# An antibody Fv against a Pyramidobacter DUF559 protein

The target is a DUF559 domain-containing protein from Pyramidobacter, possibly just one domain of it. The site combines a helix near the C-terminus, the tail after it, a stretch near the N-terminus and an arginine-bearing loop. All structures and binding changes here come from computation, and none has been observed experimentally.

Target sequence: MLKNDFAKSISKNTDESFELEFAFAAPERRWRADIAFPRVKVAVEIDGGTWTLGRHNRPGSVLKDMEKGNGYATRGWLVFHAPWEWIEDGEKVSELKEAVCKAIEKRQIEIFYGLGR

Starting Fv: VH: DVQLQESGPSLVKPSQTLSLTCSVTGDSKKIIILSWIRKFPGNRLEYMGYVHYNGITGYNPSLKSRISITRDTSKNQYYLDLNSVTTEDTATYYCANMFGKYWGQGTLVTVSA VL: DIVLTQSPATLSVTPGNSVSLSCRASQSVDEDLHWYQQKSHESPRLLIKFANELQSGIPSRFSGSGSGTDFTLSINSVETEDFGMYFCQQLYQQPRTFGGGTKLEIK

Backbone model:
Amino acid sequence: MLKNDFAKSISKNTDESFELEFAFAAPERRWRADIAFPRVKVAVEIDGGTWTLGRHNRPGSVLKDMEKGNGYATRGWLVFHAPWEWIEDGEKVSELKEAVCKAIEKRQIEIFYGLGR
Amino acid sequence: DVQLQESGPSLVKPSQTLSLTCSVTGDSKKIIILSWIRKFPGNRLEYMGYVHYNGITGYNPSLKSRISITRDTSKNQYYLDLNSVTTEDTATYYCANMFGKYWGQGTLVTVSA
Amino acid sequence: DIVLTQSPATLSVTPGNSVSLSCRASQSVDEDLHWYQQKSHESPRLLIKFANELQSGIPSRFSGSGSGTDFTLSINSVETEDFGMYFCQQLYQQPRTFGGGTKLEIK
Repeated sequence: MLKNDFAKSISKNTDESFELEFAFAAPERRWRADIAFPRVKVAVEIDGGTWTLGRHNRPGSVLKDMEKGNGYATRGWLVFHAPWEWIEDGEKVSELKEAVCKAIEKRQIEIFYGLGR
Repeated sequence: DVQLQESGPSLVKPSQTLSLTCSVTGDSKKIIILSWIRKFPGNRLEYMGYVHYNGITGYNPSLKSRISITRDTSKNQYYLDLNSVTTEDTATYYCANMFGKYWGQGTLVTVSA
Repeated sequence: DIVLTQSPATLSVTPGNSVSLSCRASQSVDEDLHWYQQKSHESPRLLIKFANELQSGIPSRFSGSGSGTDFTLSINSVETEDFGMYFCQQLYQQPRTFGGGTKLEIK
């Protein structure tokens, strides 16, 4: 619900389509982005792990997170990470929206100029 | 939402400069790159060029050095100047945003003696 | 310049039938192709972004497909409001160029 509303707000402001639970590495890997803007390769990961990391953190999950992060990097994605607390905080969510919108707009300009072809 | 509107003379004499204004109202921050496009009689569309909000421009080589696109960010206005016009410059002129979601209504400019 | 060739030049159709409009590029433009509708005395209206992405507010009877050099705009069950001109535009390289258009008219 909040994740969808957040993504819709950015999509409206930037005119860029989004997908939830996007498989950015298919078919090679099953990784999914919580929120993705695939045309511009911008993703937002909403993570509850910030306040839960100390309770149930396992070494295997940390290594898998690093692999996923490298998977984004090698595929040219810009990835934003935010805890759920930010999505529920009016000031923090506004700052995050602005940052994501600026990243999307920069990539839209690059597409307009034909860069990266 | 964003609204674009072209304004300027509807008649220009050959050899003169055609000057048009695109006025932006509403959420003007959505206009990062403003383009000028024209439609000739016979339904042929030509992309003329653009200006970025930061002042960088790009022009269609077919217009060579006759074209200038500028902007005044304080007024939310963008300008097209086309020098040394001929009757072949008779067209409907449009301004549009970067990927064509927003267009002005268009203004017909006739070049005639 | 990248040349976009649209065919047919004119397409006559009875409302309720489906049609496909072709746009062919002189070189690959990847998926960097938009489709516009323009009715008489109106500005162009963006229908399809980047070959296959339906613009918000456009009826779902419109769809786009293709990549590289061959692109298709499909209209399922044409309605009377759909008659007018249709243009493709490539955004792959400068200068951006348009196709010559297809006129969709009532049969």

Binder residues carry H: or L: for the heavy or light chain, and target residues have no prefix. Numbering is sequential along each chain, not by an antibody scheme. Each variant is built on the current lead, initially the starting Fv, and compared with it.

## The face of the C-terminal helix

The first variant pairs H:M98L with L:Y92Q. H:M98, in CDR-H3, packs against Q108, I109 and F112, while L:Y92, in CDR-L3, lies against R117. Predicted binding drops sharply, and no reliable bound structure emerges. Branched leucine may fit the helix less well than flexible methionine, or R117 may need an aromatic partner.

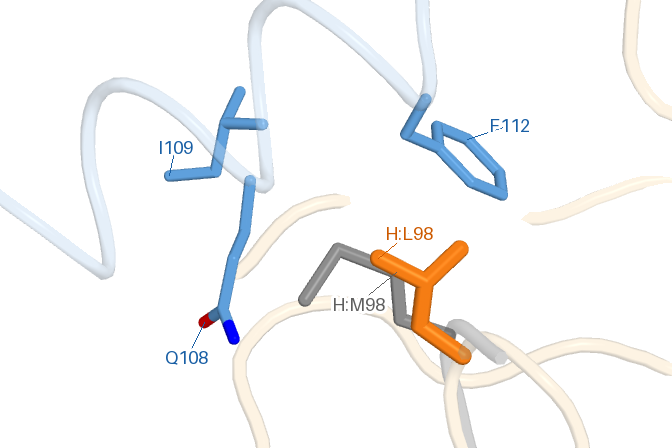
H:M98L overlaid on the earlier pose beside Q108, I109 and F112, with the old side chain gray, the new one orange and target residues blue. The close-ups each come from a single predicted structure, whose polar contacts are dashed; the description keeps to bonds found in a majority of the models.

Next come H:Y50E, L:D30M and L:E31K. H:Y50, in CDR-H2, rests on F112 and Y113, and the two CDR-L1 acids only graze R117 and R39, respectively. Modelled with the target, this variant appears a much weaker binder, with no dependable pose. A carboxylate against two aromatic rings is one plausible cause.

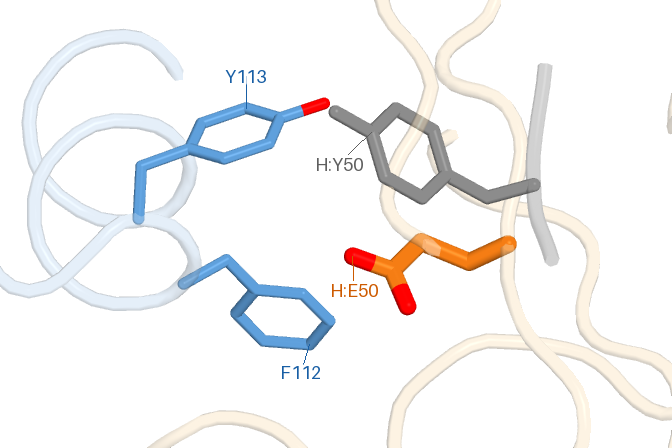
H:Y50E with F112 and Y113.

H:I33F, H:M98Y and L:E53T alter a CDR-H1 residue touching F112 and Y113, the methionine on the helix, and a CDR-L2 glutamate that hydrogen-bonds to S17 and pairs with R39. The result is a far weaker predicted hit than the current lead, and its placement is uncertain. Two added rings may crowd the helix.

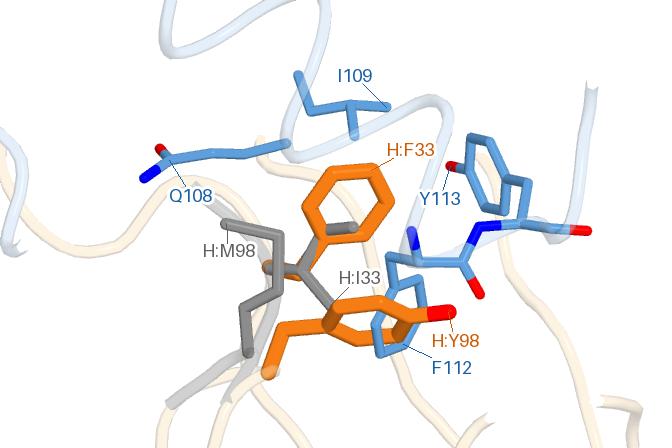
H:M98Y and H:I33F on the earlier pose, near Q108, I109, F112 and Y113.

H:H52 packs against I109, H:F99 against Q108 and F112, and L:E53 reaches S17 and R39. With H:H52L, H:F99I and L:E53Q installed, the binder is expected to be greatly inferior. No convincing complex forms, so the loss of two rings cannot be separated from the loss of a charge.

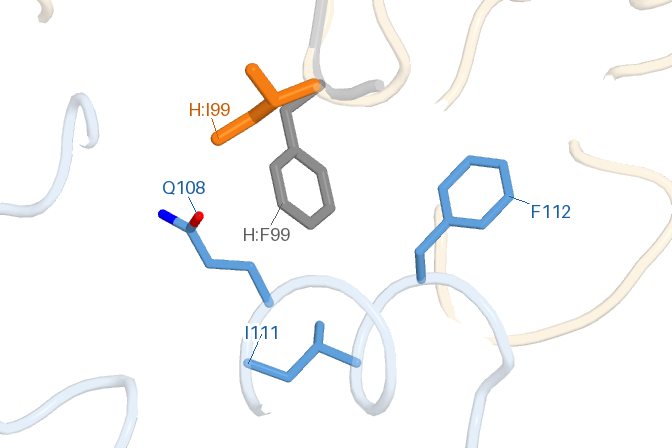
H:F99I superimposed on the earlier pose, with Q108, I111 and F112.

## The edges of the site

L:Y92F removes the hydroxyl from the ring lying against R117. According to the prediction, this variant binds about as well as the current lead, which stays in place. Phenylalanine keeps the packing and its backbone hydrogen-bonds to R117, while H:K30 loses contact with N13. The hydroxyl seems dispensable.

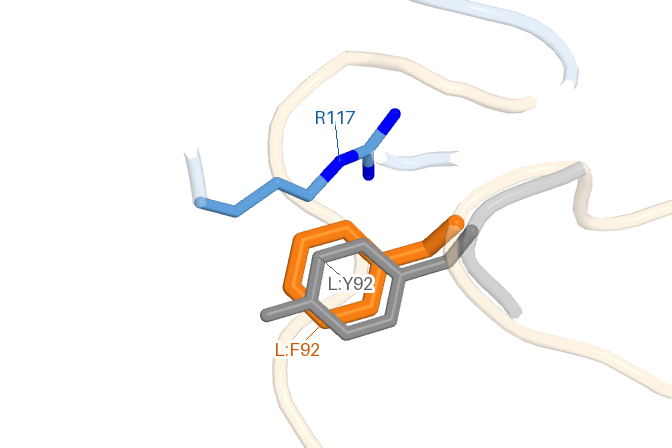
L:Y92F next to R117.

H:K30N shortens a CDR-H1 lysine that hydrogen-bonds to the K12 backbone and packs against N13. Predicted binding goes down. Asparagine only brushes N13, and the L:E53 salt bridge to R39 also disappears. The shorter side chain probably cannot reach K12.

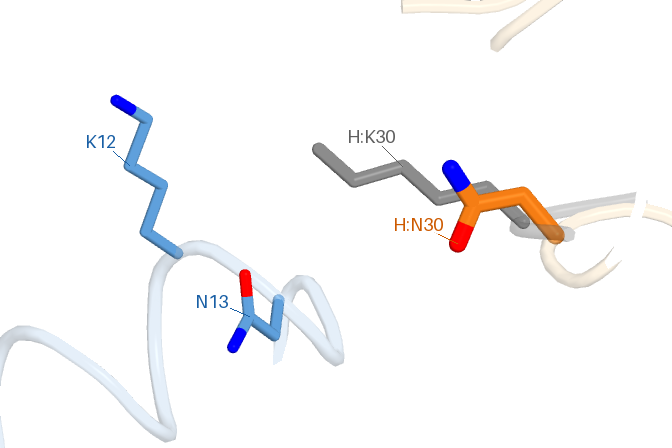
H:K30N with K12 and N13.

## Around F112 and Y113

H:F99S, L:Q94F and L:R96F change three neighbors of F112: H:F99 and L:R96 pack against it, and L:Q94 hydrogen-bonds to its backbone. In the modelled complex, the variant looks far weaker and has no settled position. Phenylalanine side chains cannot donate hydrogen bonds and serine covers little surface, so either change could contribute.

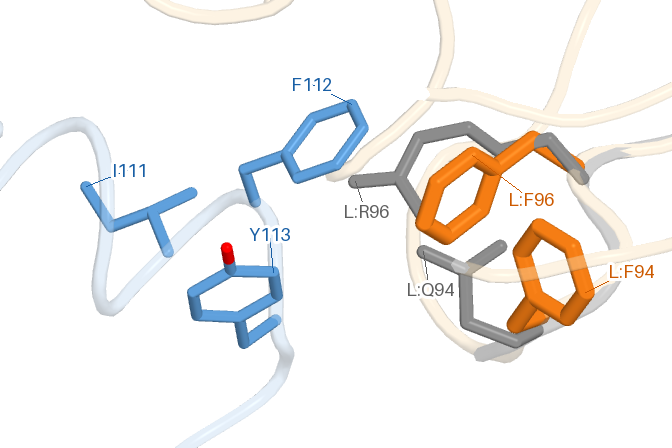
L:R96F and L:Q94F laid over the earlier pose, near I111, F112 and Y113.

H:Y50K alone replaces the ring resting on F112 and Y113. It is a much weaker predicted hit than the current lead, without a trustworthy pose. This mutation is enough to disrupt the modelled interface, probably because it buries a charge against the aromatic pair.

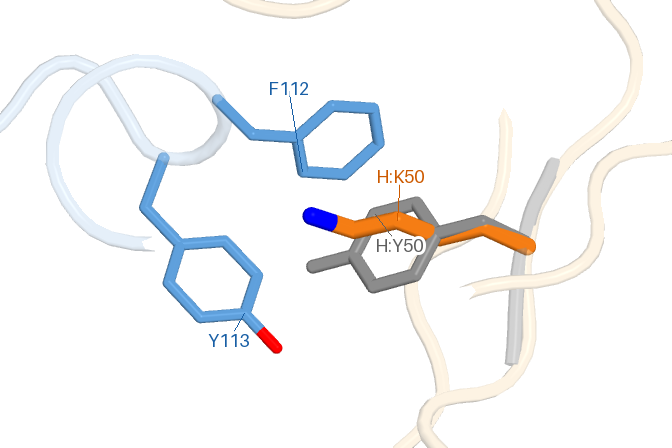
H:Y50K on the earlier pose, beside F112 and Y113.

H:I32 touches E105 and I109, H:F99 touches Q108 and F112, and L:F50 touches R39 and I111. With H:I32T, H:F99M and L:F50W in place, the binder is predicted to be far inferior, and it fails to dock convincingly. Reshaping three packing residues at once may spoil the fit.

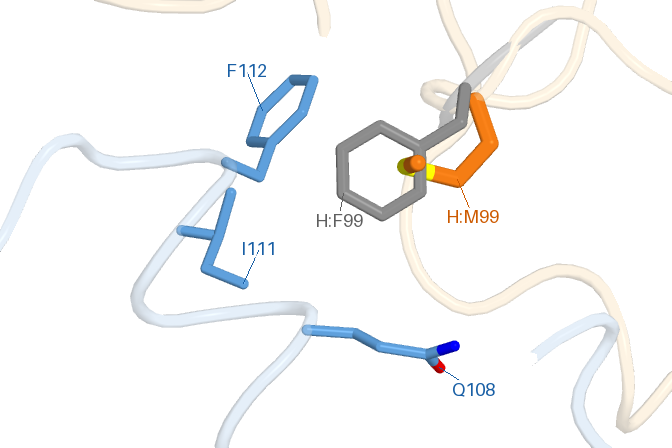
H:F99M overlaid on the earlier pose, with Q108, I111 and F112.

The next variant combines H:I32K, H:H52S and L:Y92F, at positions that contact E105 and I109, I109, and R117, respectively. The prediction has it binding better, and it becomes the current lead. H:K32 keeps its packing and adds a salt bridge to E105, H:S52 hydrogen-bonds to Y113, and L:F92 again packs and bonds with R117. H:Y53 now meets I109, although the L:E53 bridge to R39 is lost. Since L:Y92F alone changes little, the new heavy-chain polar contacts are the likelier source of the gain.

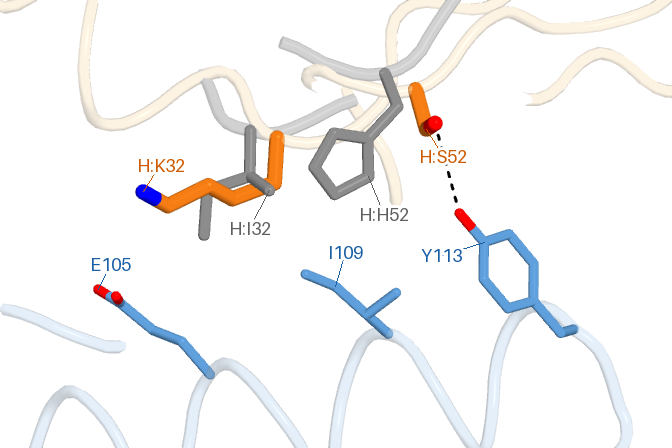
H:I32K and H:H52S with E105, I109 and Y113.

H:Y50I, L:F50V and L:L91N replace the ring on F112 and Y113, the ring on R39, and a leucine that skims R117. Predicted binding falls steeply, leaving no reliable pose. Beta-branched side chains may be poor substitutes for these flat rings.

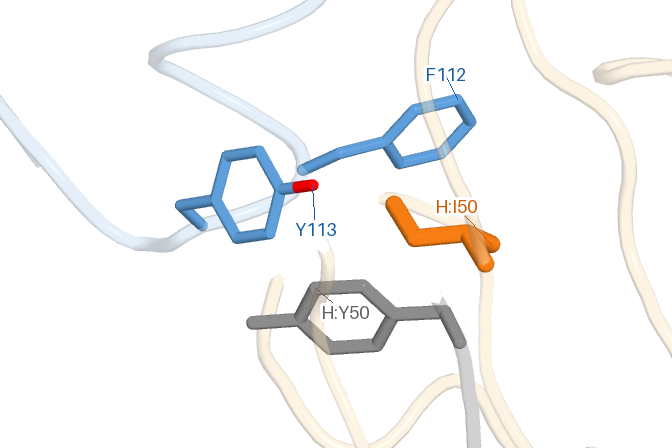
H:Y50I beside F112 and Y113.

H:I56E, L:F50A and L:R96P affect residues packed against Y113, R39 and F112, respectively. This variant models as a much weaker binder whose position is unresolved. It puts a charge beside Y113, removes the cover on R39 and may distort CDR-L3, and any of these could be responsible.

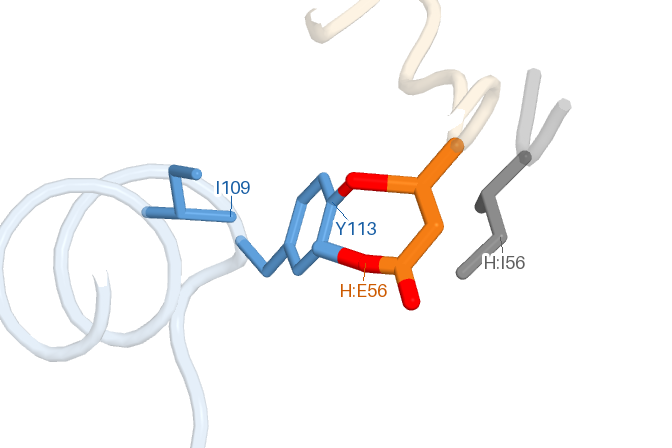
H:I56E near I109 and Y113.

## CDR-L1 and CDR-H3

L:E31R reverses the charge of a residue with no steady target contact in the current lead. The variant is a stronger predicted hit and takes over as lead. The arginine makes no steady contact either, and the only addition is H:S52 packing against Y113. The contacts do not explain this gain.

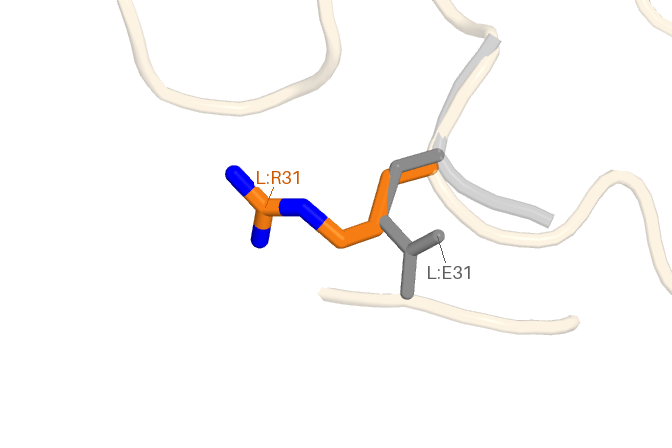
L:E31R, with no target residue close enough to draw.

H:F99 now packs against Q108. With H:F99L installed, the binder is expected to be inferior. Leucine only grazes T14, D15 and Q108, suggesting that the broad ring is needed to fill the space between the helix and the N-terminal stretch.

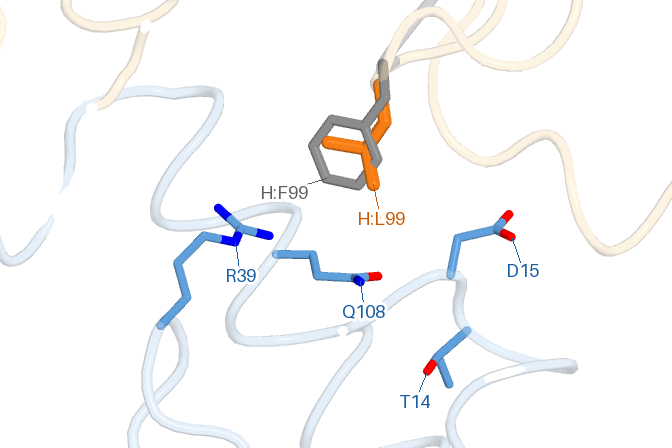
H:F99L among T14, D15, R39 and Q108.

## The heavy-chain loops and CDR-L3 at the helix end

H:Y50A and L:R96H change the tyrosine on F112 and Y113 and the arginine that packs against F112 and now also hydrogen-bonds to its backbone. According to the prediction, this variant binds better, and it becomes the current lead. L:H96 keeps both interactions, while H:A50 and H:Y47 pack against F112. The backbones of H:A50 and H:S52 now bond to Y113, replacing the earlier H:S52 contacts with it, and H:S52 takes over from H:K32 against I109.

Alanine may let Y113 approach the CDR-H2 backbone, as the larger glutamate, lysine and isoleucine would not. However, neither mutation is tested alone.

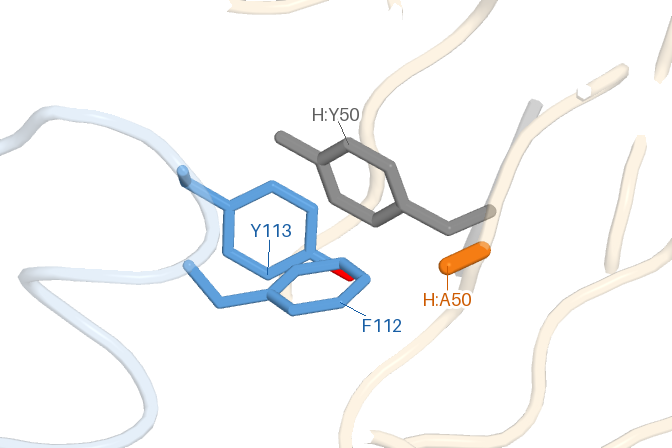
H:Y50A with F112 and Y113.

H:I33M, H:T57M and L:H96V replace an isoleucine on I109 and F112, a threonine at the fringe of Y113, and the histidine bonded to F112. Predicted binding goes down sharply. H:M33 extends its packing to Y113, H:M57 remains marginal, and L:V96 touches F112 without the hydrogen bond. Elsewhere, L:D32 pairs with R39 and L:Q94 packs against F112, while H:F99 leaves R39 and L:L91 leaves F112. The missing backbone bond is a plausible cause, though it is not isolated.

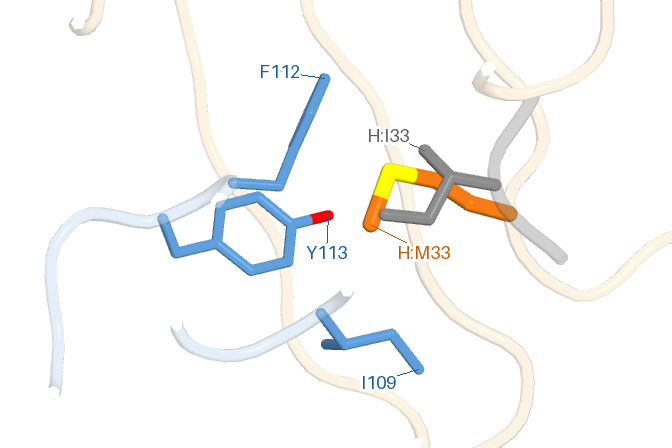
H:I33M against I109, F112 and Y113.

H:I33N, H:Y53I and H:T57S revisit the isoleucine on I109 and F112 and the threonine near Y113, and change the tyrosine on I109. Modelled in complex, the variant appears a stronger binder and becomes the current lead. H:N33 packs against F112 and Y113 and hydrogen-bonds to Y113, while H:I53 and H:S57 make only glancing contact. H:S52 gains packing against Y113, H:I56 against L115 and H:M98 against I109. A polar partner for Y113 may help the loops seat more closely, but the three mutations share the credit.

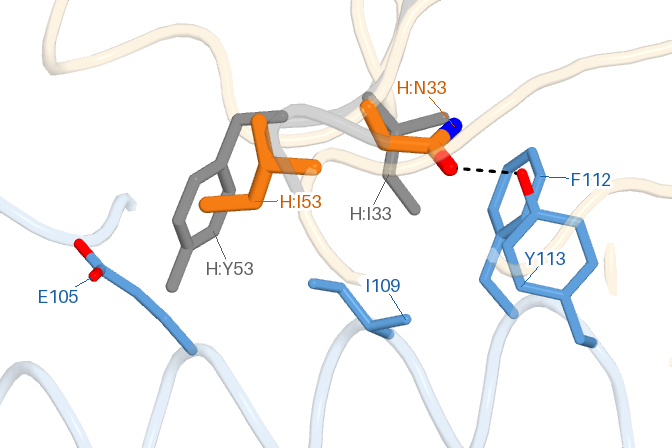
H:I33N and H:Y53I with E105, I109, F112 and Y113.

## What the target wants

This last lead is the best design overall, with a confidently modelled interface and far better predicted binding than the starting Fv. It carries H:I32K, H:I33N, H:Y50A, H:H52S, H:Y53I, H:T57S, L:E31R, L:Y92F and L:R96H.

Final Fv: VH: DVQLQESGPSLVKPSQTLSLTCSVTGDSKKIKNLSWIRKFPGNRLEYMGAVSINGISGYNPSLKSRISITRDTSKNQYYLDLNSVTTEDTATYYCANMFGKYWGQGTLVTVSA VL: DIVLTQSPATLSVTPGNSVSLSCRASQSVDRDLHWYQQKSHESPRLLIKFANELQSGIPSRFSGSGSGTDFTLSINSVETEDFGMYFCQQLFQQPHTFGGGTKLEIK

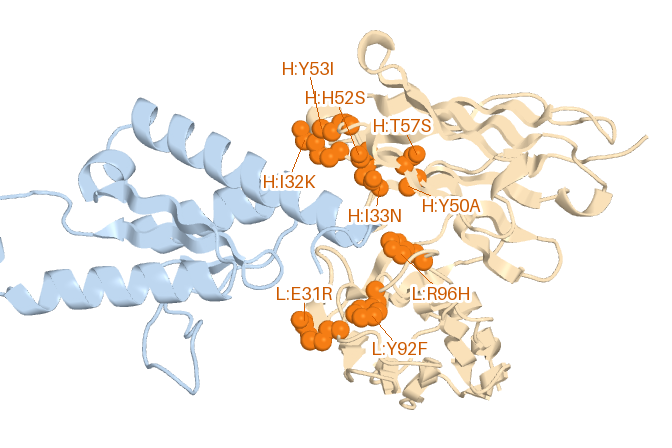
The final complex, with the target pale blue, the binder pale orange and side chains that differ from the start as orange spheres.

The predictions favor enclosing F112 and Y113 with both packing and hydrogen bonds. Small residues at H:50 and H:52 accompany backbone bonds to Y113, and asparagine at H:33 adds another bond. L:Q94 and L:H96 bond to the F112 backbone. Along the helix, the favored arrangement is methionine at H:98, phenylalanine at H:99 and lysine at H:32 opposite E105.

At the edges, the best model keeps aromatic rings at L:50 and L:92 against R39 and R117, an acid at L:32 for R117, and hydrogen bonds from L:K49 and L:E53 to the D15 backbone and S17. Arginine at L:31 is favored without an evident contact.

The clearest things to avoid are lysine at H:50, leucine at H:99 and asparagine at H:30, each predicted to weaken binding on its own. Combinations that enlarge H:33, replace H:M98 or L:F50, or remove the hydrogen-bond donor at L:96 also fare poorly in the predictions, though the individual causes remain uncertain.